Reshaping a minibinder against the feruloyl-CoA synthase FCS1

A lone tryptophan sits on a strand of the target, trans-feruloyl-CoA synthase FCS1 from Planctomycetota, in a site that mixes nonpolar patches with acidic side chains. A 92-residue minibinder faced this site with its second and third helices and the loop that follows them.

Target sequence, possibly one domain of the protein: MRVMVIGASNDREKFGNKAVRAYLRQGHIVFPVNPTEDSVEGIRCYHAIADVPGPIDRATIYVPPAIGETLLPQLASRGDIKEVWLNPGAESDQVLAAAARAGIEPIQACSIVDIGERP

Starting binder: MKEKRKLLRKKILEQIEKYGLTDKELEDLKNFRGFAERQIKKLEENSSPEQKKKIIFSLESRKSAPPEGLTDNAKNFIYDVVDYAVSLVRSA

Computed backbone of the complex, before any changes:
């Protein structure tokens, strides 16, 4: 899969880093997204969702809900994203309302577990 | 029927008392509690086998990957509430 990791981090204790490593171990093409990082785990990190080259099979979200709320319209505007995942800790009533307004029904589960990795 | 949501709310209150959760822990668990209630509401709206599998996967992922920064008591609260919520889904 071509996977966008939103809220990727260089802090290896955070799930945004663990996800990048987990998807890479499983042989996926990973696109880390973080507004202030140039690289994560030795690969290019993109500063904005719009900068990530498509097509995207999965966008997996690890940012706090207040940030995630603002990102749902940006994901919707791409038109090429097949799945959107809200991982534990990323969801709230407000994020889900924003997703609904953007026409997105996110999968509310751990995407690391979905690919057979341990988070 | 909305009975399963009432059962879940009762279980949540019992587990808050069991672990003696602090105000900070309760605030940290606010979104998880909302998530758990929404999963049971989805079950009340659609109890097909496929929907049940999706709900169980969502609930169980909270045990495998609990939100970061939680105390041991808050994590144990999540584990107990998830197990109970899954039992409600399987009995539907």
């Amino acid at each position: 899969m071509r996977v966008m990791v939103i809220g990727a981090s260089n802090d290896r204790e955070k799930f945004g880093n663990k996800a990048v490593r987990a998807y890479l171990r499983q042989g996926h093409i990973v696109f880390p997204v973080n507004p202030t990082e140039d690289s994560v785990e030795g690969i290019r990190c993109y500063h904005a969702i719009a900068d990530v080259p498509g097509p995207i099979d999965r966008a997996t979200i690890y940012v706090p809900p207040a940030i995630g709320e603002t990102l749902l319209p940006q994901l919707a505007s791409r038109g090429d994203i097949k799945e959107v995942w809200l991982n534990p800790g990323a969801e709230s009533d407000q994020v889900l309302a924003a997703a609904a307004r953007a026409g997105i029904e996110p999968i509310q589960a751990c995407s690391i577990v979905d690919i057979g990795e341990r988070p | 029927m909305k009975e399963k949501r009432k059962l879940l709310r009762k279980k949540i209150l019992e587990q808050i008392e069991k672990y003696g959760l602090t105000d900070k822990e309760l605030e940290d668990l606010k979104n998880f509690r909302g998530f758990a209630e929404r999963q049971i509401k989805k079950l009340e709206e659609n109890s097909s086998p496929e929907q049940k599998k999706k709900i169980i996967f969502s609930l169980e992922s909270r045990k495998s990957a609990p939100p970061e920064g939680l105390t041991d008591n808050a994590k144990n609260f999540i584990y107990d509430v998830v197990d109970y919520a899954v039992s409600l889904v399987r009995s539907a």

All the structures and binding effects described here were computed, and none was measured. Each step made one or more substitutions in the binder, starting from the best design so far, and they were carried forward only where stated.

1. Q39->R and F57->E were tried together. Q39, on helix 2, grazed the target's Q108, while F57, on helix 3, lay against the target's W85, A109, V113 and D114. The pair was predicted to leave the binder holding the target less tightly. No reliable pose emerged. Putting a carboxylate on a mostly nonpolar patch beside an aspartate was plausibly costly, though Q39->R may have contributed.

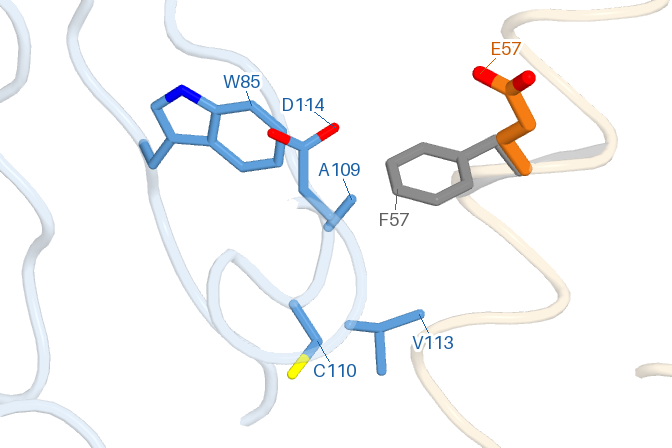
F57->E overlaid on the earlier pose, with the old side chain gray, the new one orange, and target residues W85, A109, V113 and D114 blue. In every panel, a dashed line is a polar contact in that particular model; a bond that most other predictions lack is treated as absent in the text.

2. E68->S shortened a loop residue that rested on the target's F15 and hydrogen-bonded to its backbone. Our model suggested that the substitution hindered recognition of the target. The variant could not be placed with confidence, but serine may be too short to make either interaction.

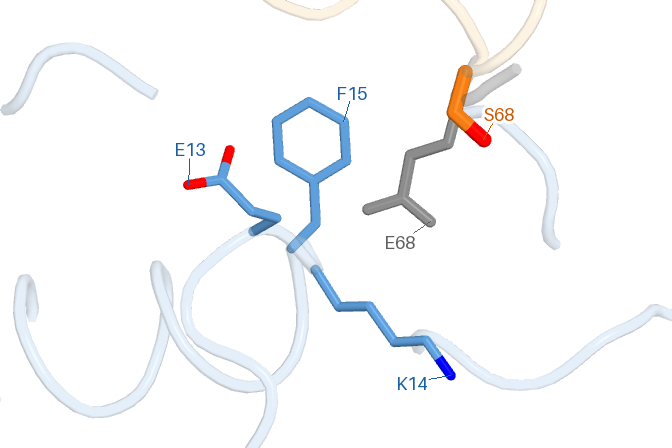
E68->S beside the target's E13, K14 and F15.

3. This step combined F35->Q, S61->L and E68->D. F35, on helix 2, brushed the target's E91 and Q108. S61, on helix 3, sat against the target's A109 and C110 and hydrogen-bonded to the C110 backbone, while E68 held the target's F15. Applied to the best design so far, the set disfavored predicted binding. The pose was uncertain. Leucine may have crowded a snug spot, or aspartate may have fallen short of F15.

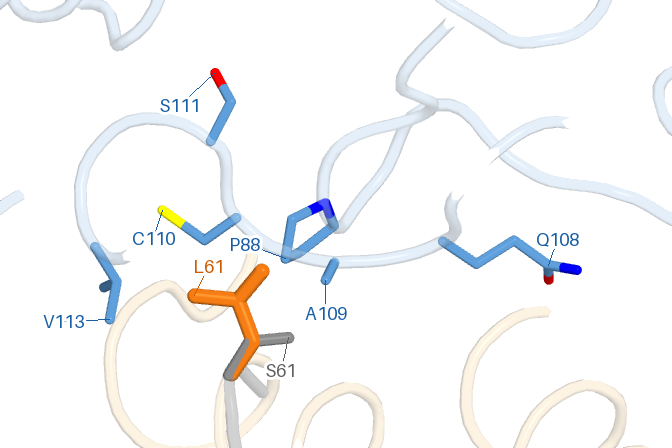
S61->L overlaid on the earlier pose, near the target's P88, A109 and C110.

4. F57->I replaced the ring lying on the target's W85, A109, V113 and D114 with a branched aliphatic group. The variant showed reduced binding in the calculations and had no dependable pose. Since isoleucine is also hydrophobic, this patch seems to care about shape as well as greasiness.

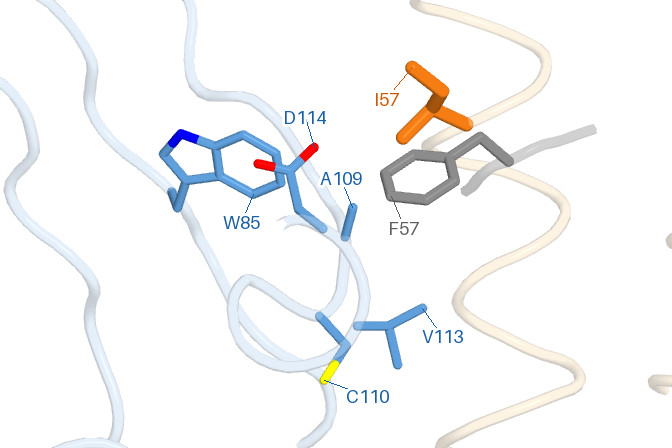
F57->I among the target's W85, A109, V113 and D114.

5. R38->L, Q39->R and A65->W came next. R38, on helix 2, formed a salt bridge with the target's D93 and leaned on its L96, and Q39 skimmed its Q108. A65, in the loop, nestled among the target's F15, C110 and P119. The computed binding outcome, against the best design so far, was a loss. Without a trustworthy pose, removal of the salt bridge and the bulk of tryptophan both remained plausible causes.

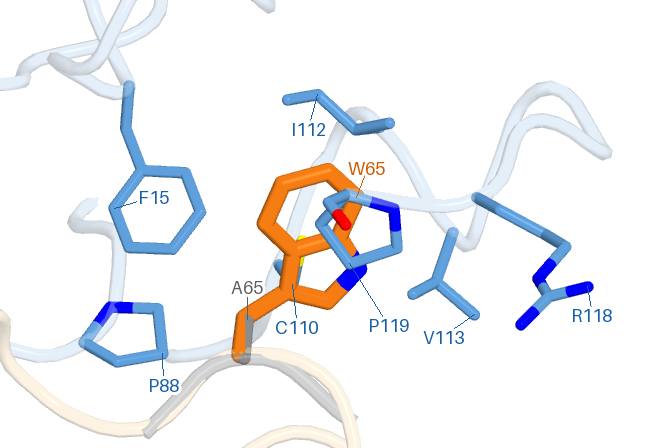
A65->W overlaid on the earlier pose, near the target's F15, C110 and P119.

6. S58->N changed a helix 3 serine that hydrogen-bonded to the backbone of the target's Q108. By prediction, it left the binder less tightly bound. The new contacts could not be read reliably. A backbone partner has little freedom to move, so the longer amide may have been unable to copy the hydroxyl's geometry.

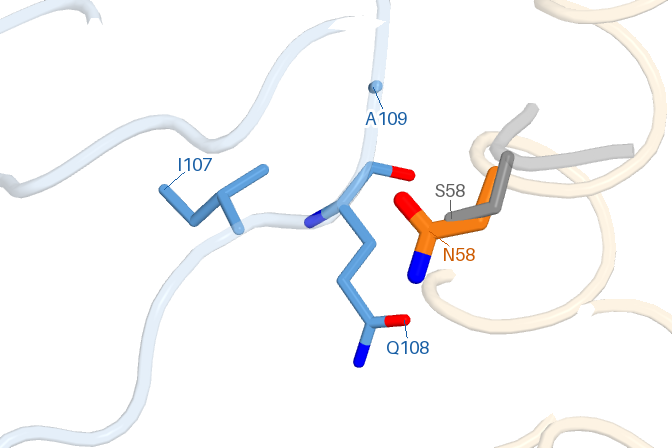
S58->N beside the target's I107, Q108 and A109.

7. R38->N and S61->Y altered the arginine that met the target's D93 and L96 and the serine tucked against its A109 and C110. Our model suggested that the pair hindered recognition, and it offered no firm pose. Asparagine cannot form a salt bridge and tyrosine needs far more room than serine, so either could have been responsible.

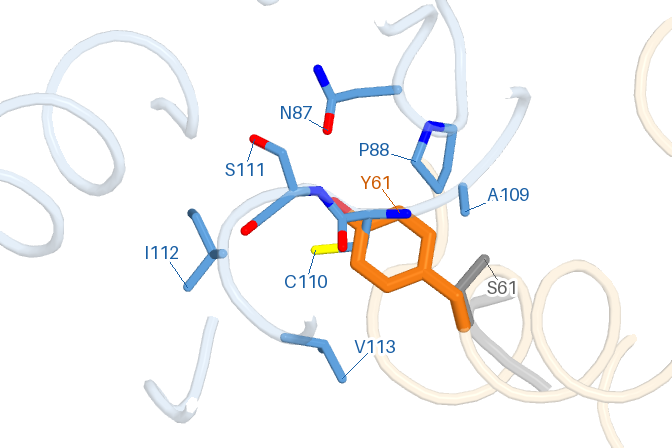
S61->Y overlaid on the earlier pose, near the target's P88, A109 and C110.

8. S64->A removed a hydroxyl at the end of helix 3, in light contact with the target's V113 and P119. Applied to the best design so far, it favored modelled binding and was carried forward. Alanine touched the same residues just as lightly, so the contacts did not explain the gain. It may have steadied the helix or better suited these nonpolar neighbors.

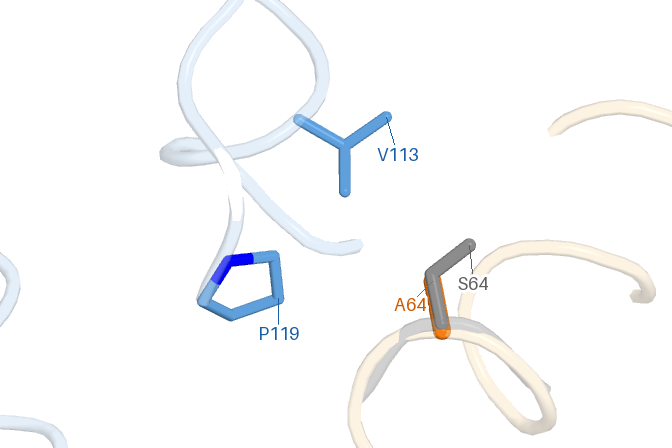
S64->A next to the target's V113 and P119.

9. F35->N, R38->E and F57->H were made together. F35 had grazed the target's E91 and Q108, R38 had paired with its D93, and F57 had covered its W85 patch. The variant showed greatly reduced predicted binding, with no settled pose. Glutamate at 38 could repel D93, and histidine is smaller and more polar than phenylalanine, but the individual effects could not be separated.

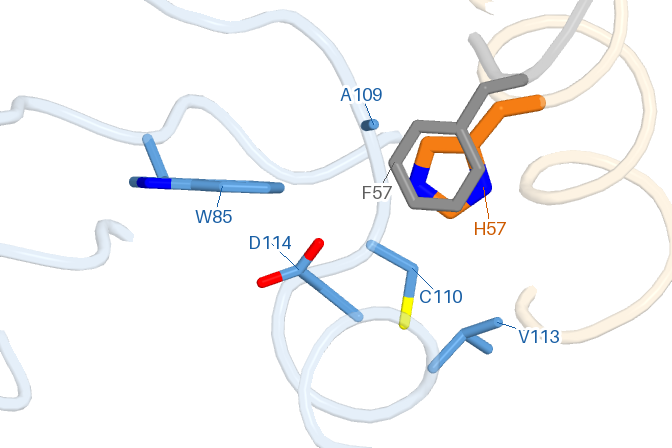
F57->H among the target's W85, A109, V113 and D114.

10. F57->M was paired with R62->K. F57 lay on the target's W85 patch, and R62, also on helix 3, rested on the target's P88 and formed a salt bridge with its E91. The computed outcome for binding was a large loss, and the pose was unclear. Methionine lacks the flat ring and lysine the flat, hydrogen-bonding guanidinium group, so preserving hydrophobicity and charge was apparently not enough.

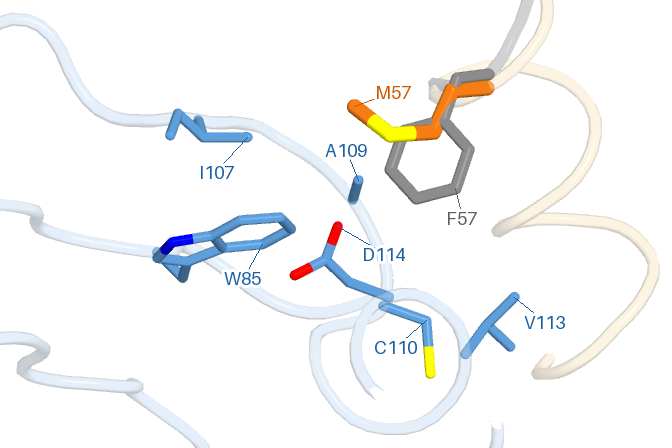
F57->M among the target's W85, I107, A109, V113 and D114.

11. R62->Y and A65->R changed the arginine on the target's P88 and E91 and the alanine among its F15, C110 and P119. The binder was expected to hold the target about as tightly as before, and neither substitution was kept. The binder's Y62 lay against P88 and E91, hydrogen-bonding to E91 and the target's G89 backbone. R65 touched F15, P88 and P119 and bonded to the P88 backbone. These new bonds may have roughly repaid the lost salt bridge.

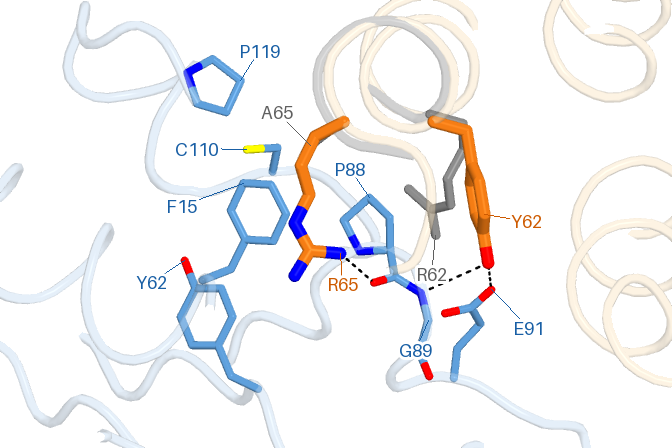
The binder's R62->Y and A65->R with the target's F15, P88, G89, E91 and P119.

12. K42->Q and F57->A changed a helix 2 lysine that just reached the target's Q108 and the ring on the target's W85 patch. Our model suggested that the pair severely hindered recognition. No convincing pose was found. Alanine would leave much of the patch uncovered, making it the likelier cause, although it was not tested alone.

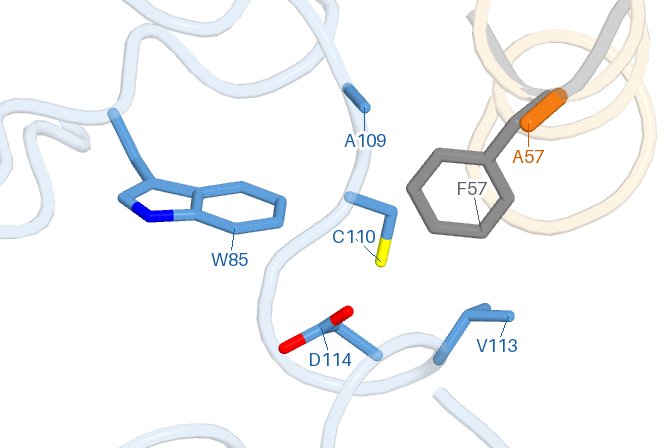
F57->A overlaid on the earlier pose, near the target's W85, A109, V113 and D114.

13. G34->S came with R62->H. G34, on helix 2, had no lasting contact with the target, while R62 met the target's P88 and E91. Applied to the best design so far, the pair strongly favored predicted binding, and both were kept. S34 hydrogen-bonded to the target's D93, and H62 stayed on P88 while hydrogen-bonding to E91. The binder's R38 also gained a hydrogen bond to the target's Q108. This wider polar network probably helped, as might replacing a flexible glycine within a helix, but the credit could not be divided.

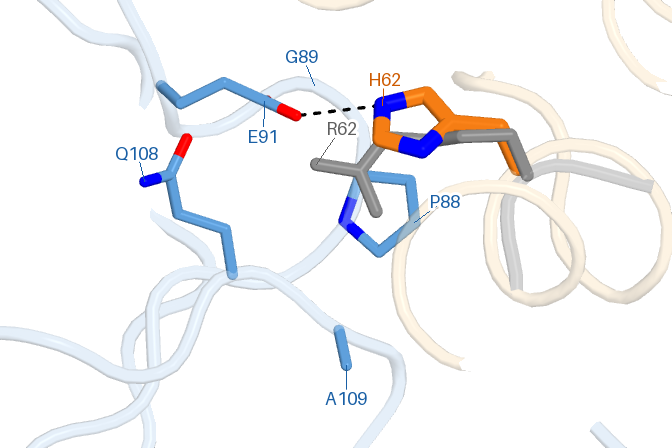
R62->H near the target's P88, G89, E91 and Q108.

14. F35->Y, F57->Y and A65->D followed. F35 had skimmed the target's E91 and Q108, F57 had covered its W85 patch, and A65 had sat among its F15, C110 and P119. The variant showed sharply reduced computed binding and could not be positioned reliably. A hydroxyl at 57 or a charge at 65 may have been expensive to bury against largely nonpolar surfaces.

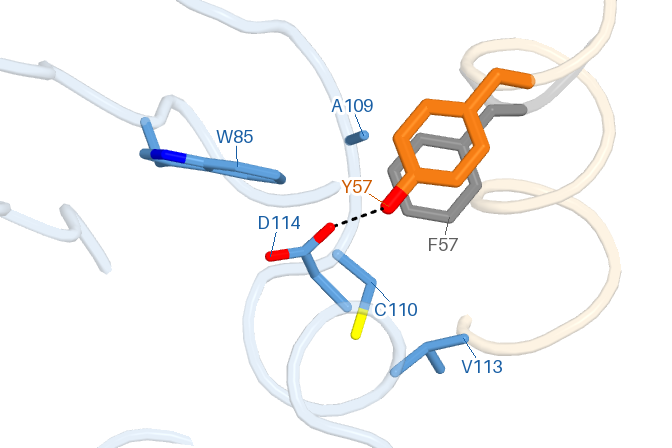
F57->Y among the target's W85, A109, V113 and D114.

15. A65->R and E68->N both fell in the binder's loop. A65 touched the target's F15, C110 and P119, and E68 by now lay against its K14 and F15, still bonded to the F15 backbone. The predicted binding outcome was a large loss. R65 made the same contacts as in step 11, but N68 only rested on F15, without the hydrogen bond, and the binder's P67 lost touch with the target's P88. Together with step 2, this pointed toward E68->N, though R65 had been tolerated only alongside a different residue at 62.

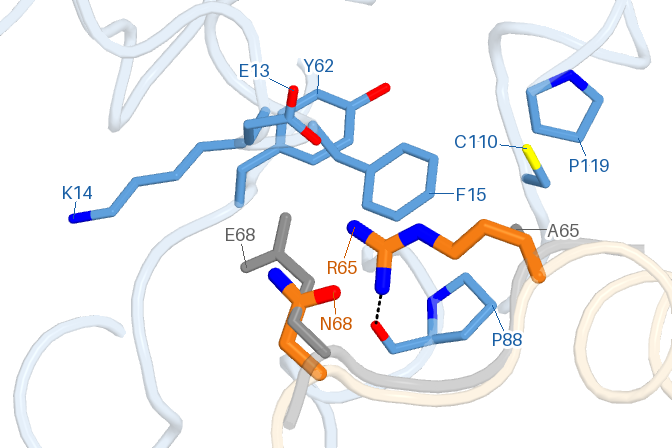
A65->R and E68->N with the target's K14, F15, P88 and P119.

16. R33->I changed a helix 2 residue that made no persistent contact with the target. The prediction left the binder holding on about as tightly, and the substitution was not kept. Isoleucine found no partner either, so this position probably lies outside the interface.

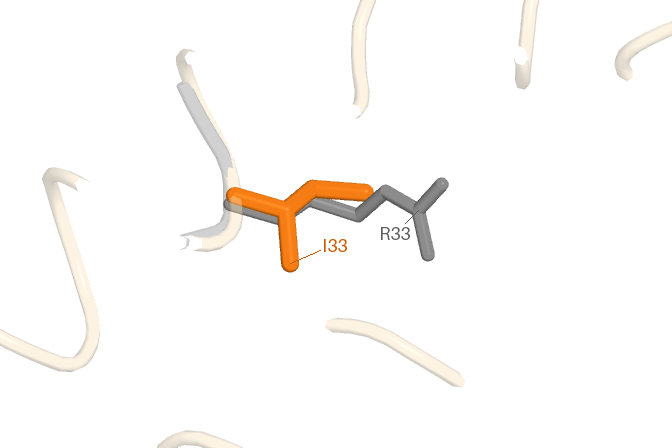
R33->I, with no target residue near enough to draw.

17. H62->I replaced the histidine that rested on the target's P88 and hydrogen-bonded to its E91. Our model suggested that this greatly hindered recognition. Isoleucine kept the P88 contact but lost the hydrogen bond, and a new salt bridge from the binder's R38 to E91 did not make up the difference. Position 62 appears to need a polar link to E91 as well as packing.

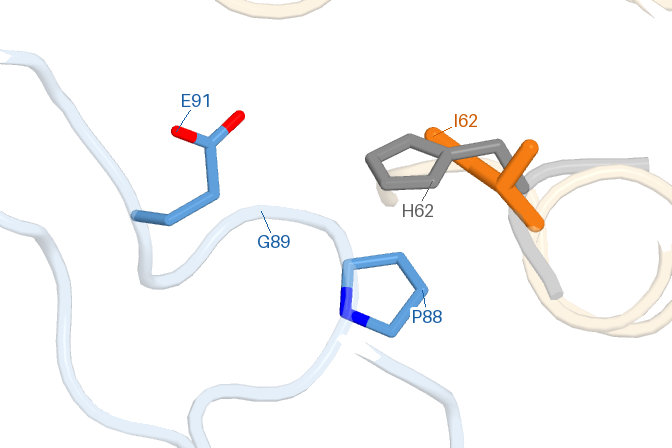
H62->I beside the target's P88, G89 and E91.

18. Q15->S, F35->L and K42->L were combined. Q15, on helix 1, had no regular target partner, F35 brushed the target's E91 and Q108, and K42 grazed that same Q108. Applied to the best design so far, the set favored modelled binding, and all three were kept. L35 settled against E91, while S15 and L42 made no sustained contact. A closer fit at 35 or leucine's liking for helices may have helped, but no substitution was isolated.

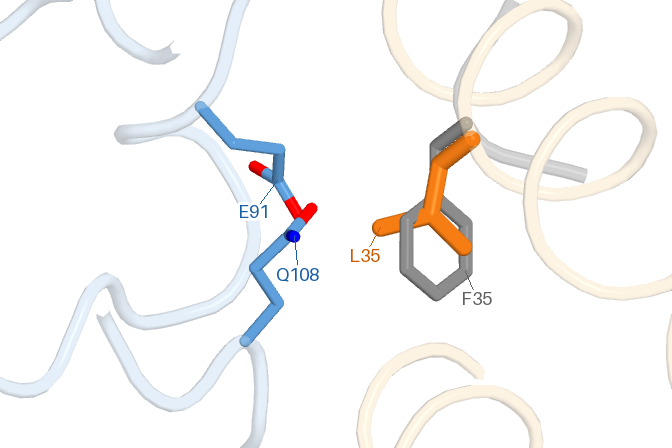
F35->L beside the target's E91 and Q108.

19. F57->L put an aliphatic side chain in place of the ring spanning the target's W85, A109, V113 and D114. The variant showed greatly reduced predicted binding. Leucine retained only the contact with A109, which suggests that it lacked the reach and flat face needed to cover the patch.

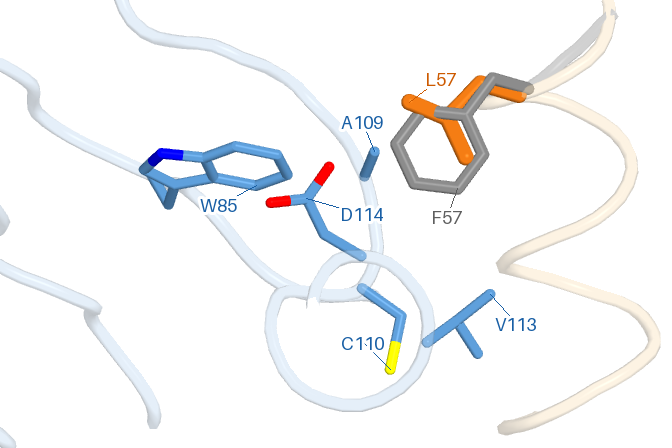
F57->L among the target's W85, A109, V113 and D114.

The best design overall came from step 18. It carried Q15->S, G34->S, F35->L, K42->L, R62->H and S64->A, had a confidently modelled interface, and was predicted to bind far better than the starting design.

Final binder: MKEKRKLLRKKILESIEKYGLTDKELEDLKNFRSLAERQIKLLEENSSPEQKKKIIFSLESHKAAPPEGLTDNAKNFIYDVVDYAVSLVRSA

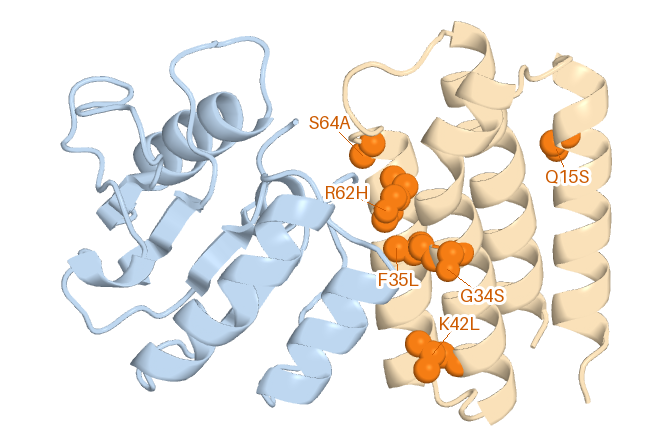
The final complex, with the target pale blue, the binder pale orange, and side chains that differ from the start as orange spheres.

On the binder's helix 3, the predictions favor phenylalanine at 57, spread across the target's W85, A109, V113 and D114. Every variant that replaced it fared worse, including those with isoleucine or leucine as the only change. Serines at 58 and 61 suit the close approach to the target's backbone at Q108 and C110, and alanine is preferred to serine at 64. Position 62 calls for a side chain that both rests on the target's P88 and bonds to its E91, as histidine did.

On helix 2, the predictions favor polar partners for the target's acidic stretch: N31 at the backbone of its E91, and S34 and R38 at its D93, with leucine at 35 resting against E91. The evidence for 34, 35 and 38 comes from combined substitutions, and 31 was never varied. In the binder's loop, they favor glutamate at 68 for the target's F15 backbone, with A65 and P67 lying over the target's F15 and P88.

The changes to avoid, by these predictions, are replacing the phenylalanine at 57, enlarging the serine at 58, making 62 purely nonpolar and shortening 68. Less certainly, because they were seen only in combination, the same goes for bulk at 61, tryptophan or aspartate at 65, and giving up the arginine at 38.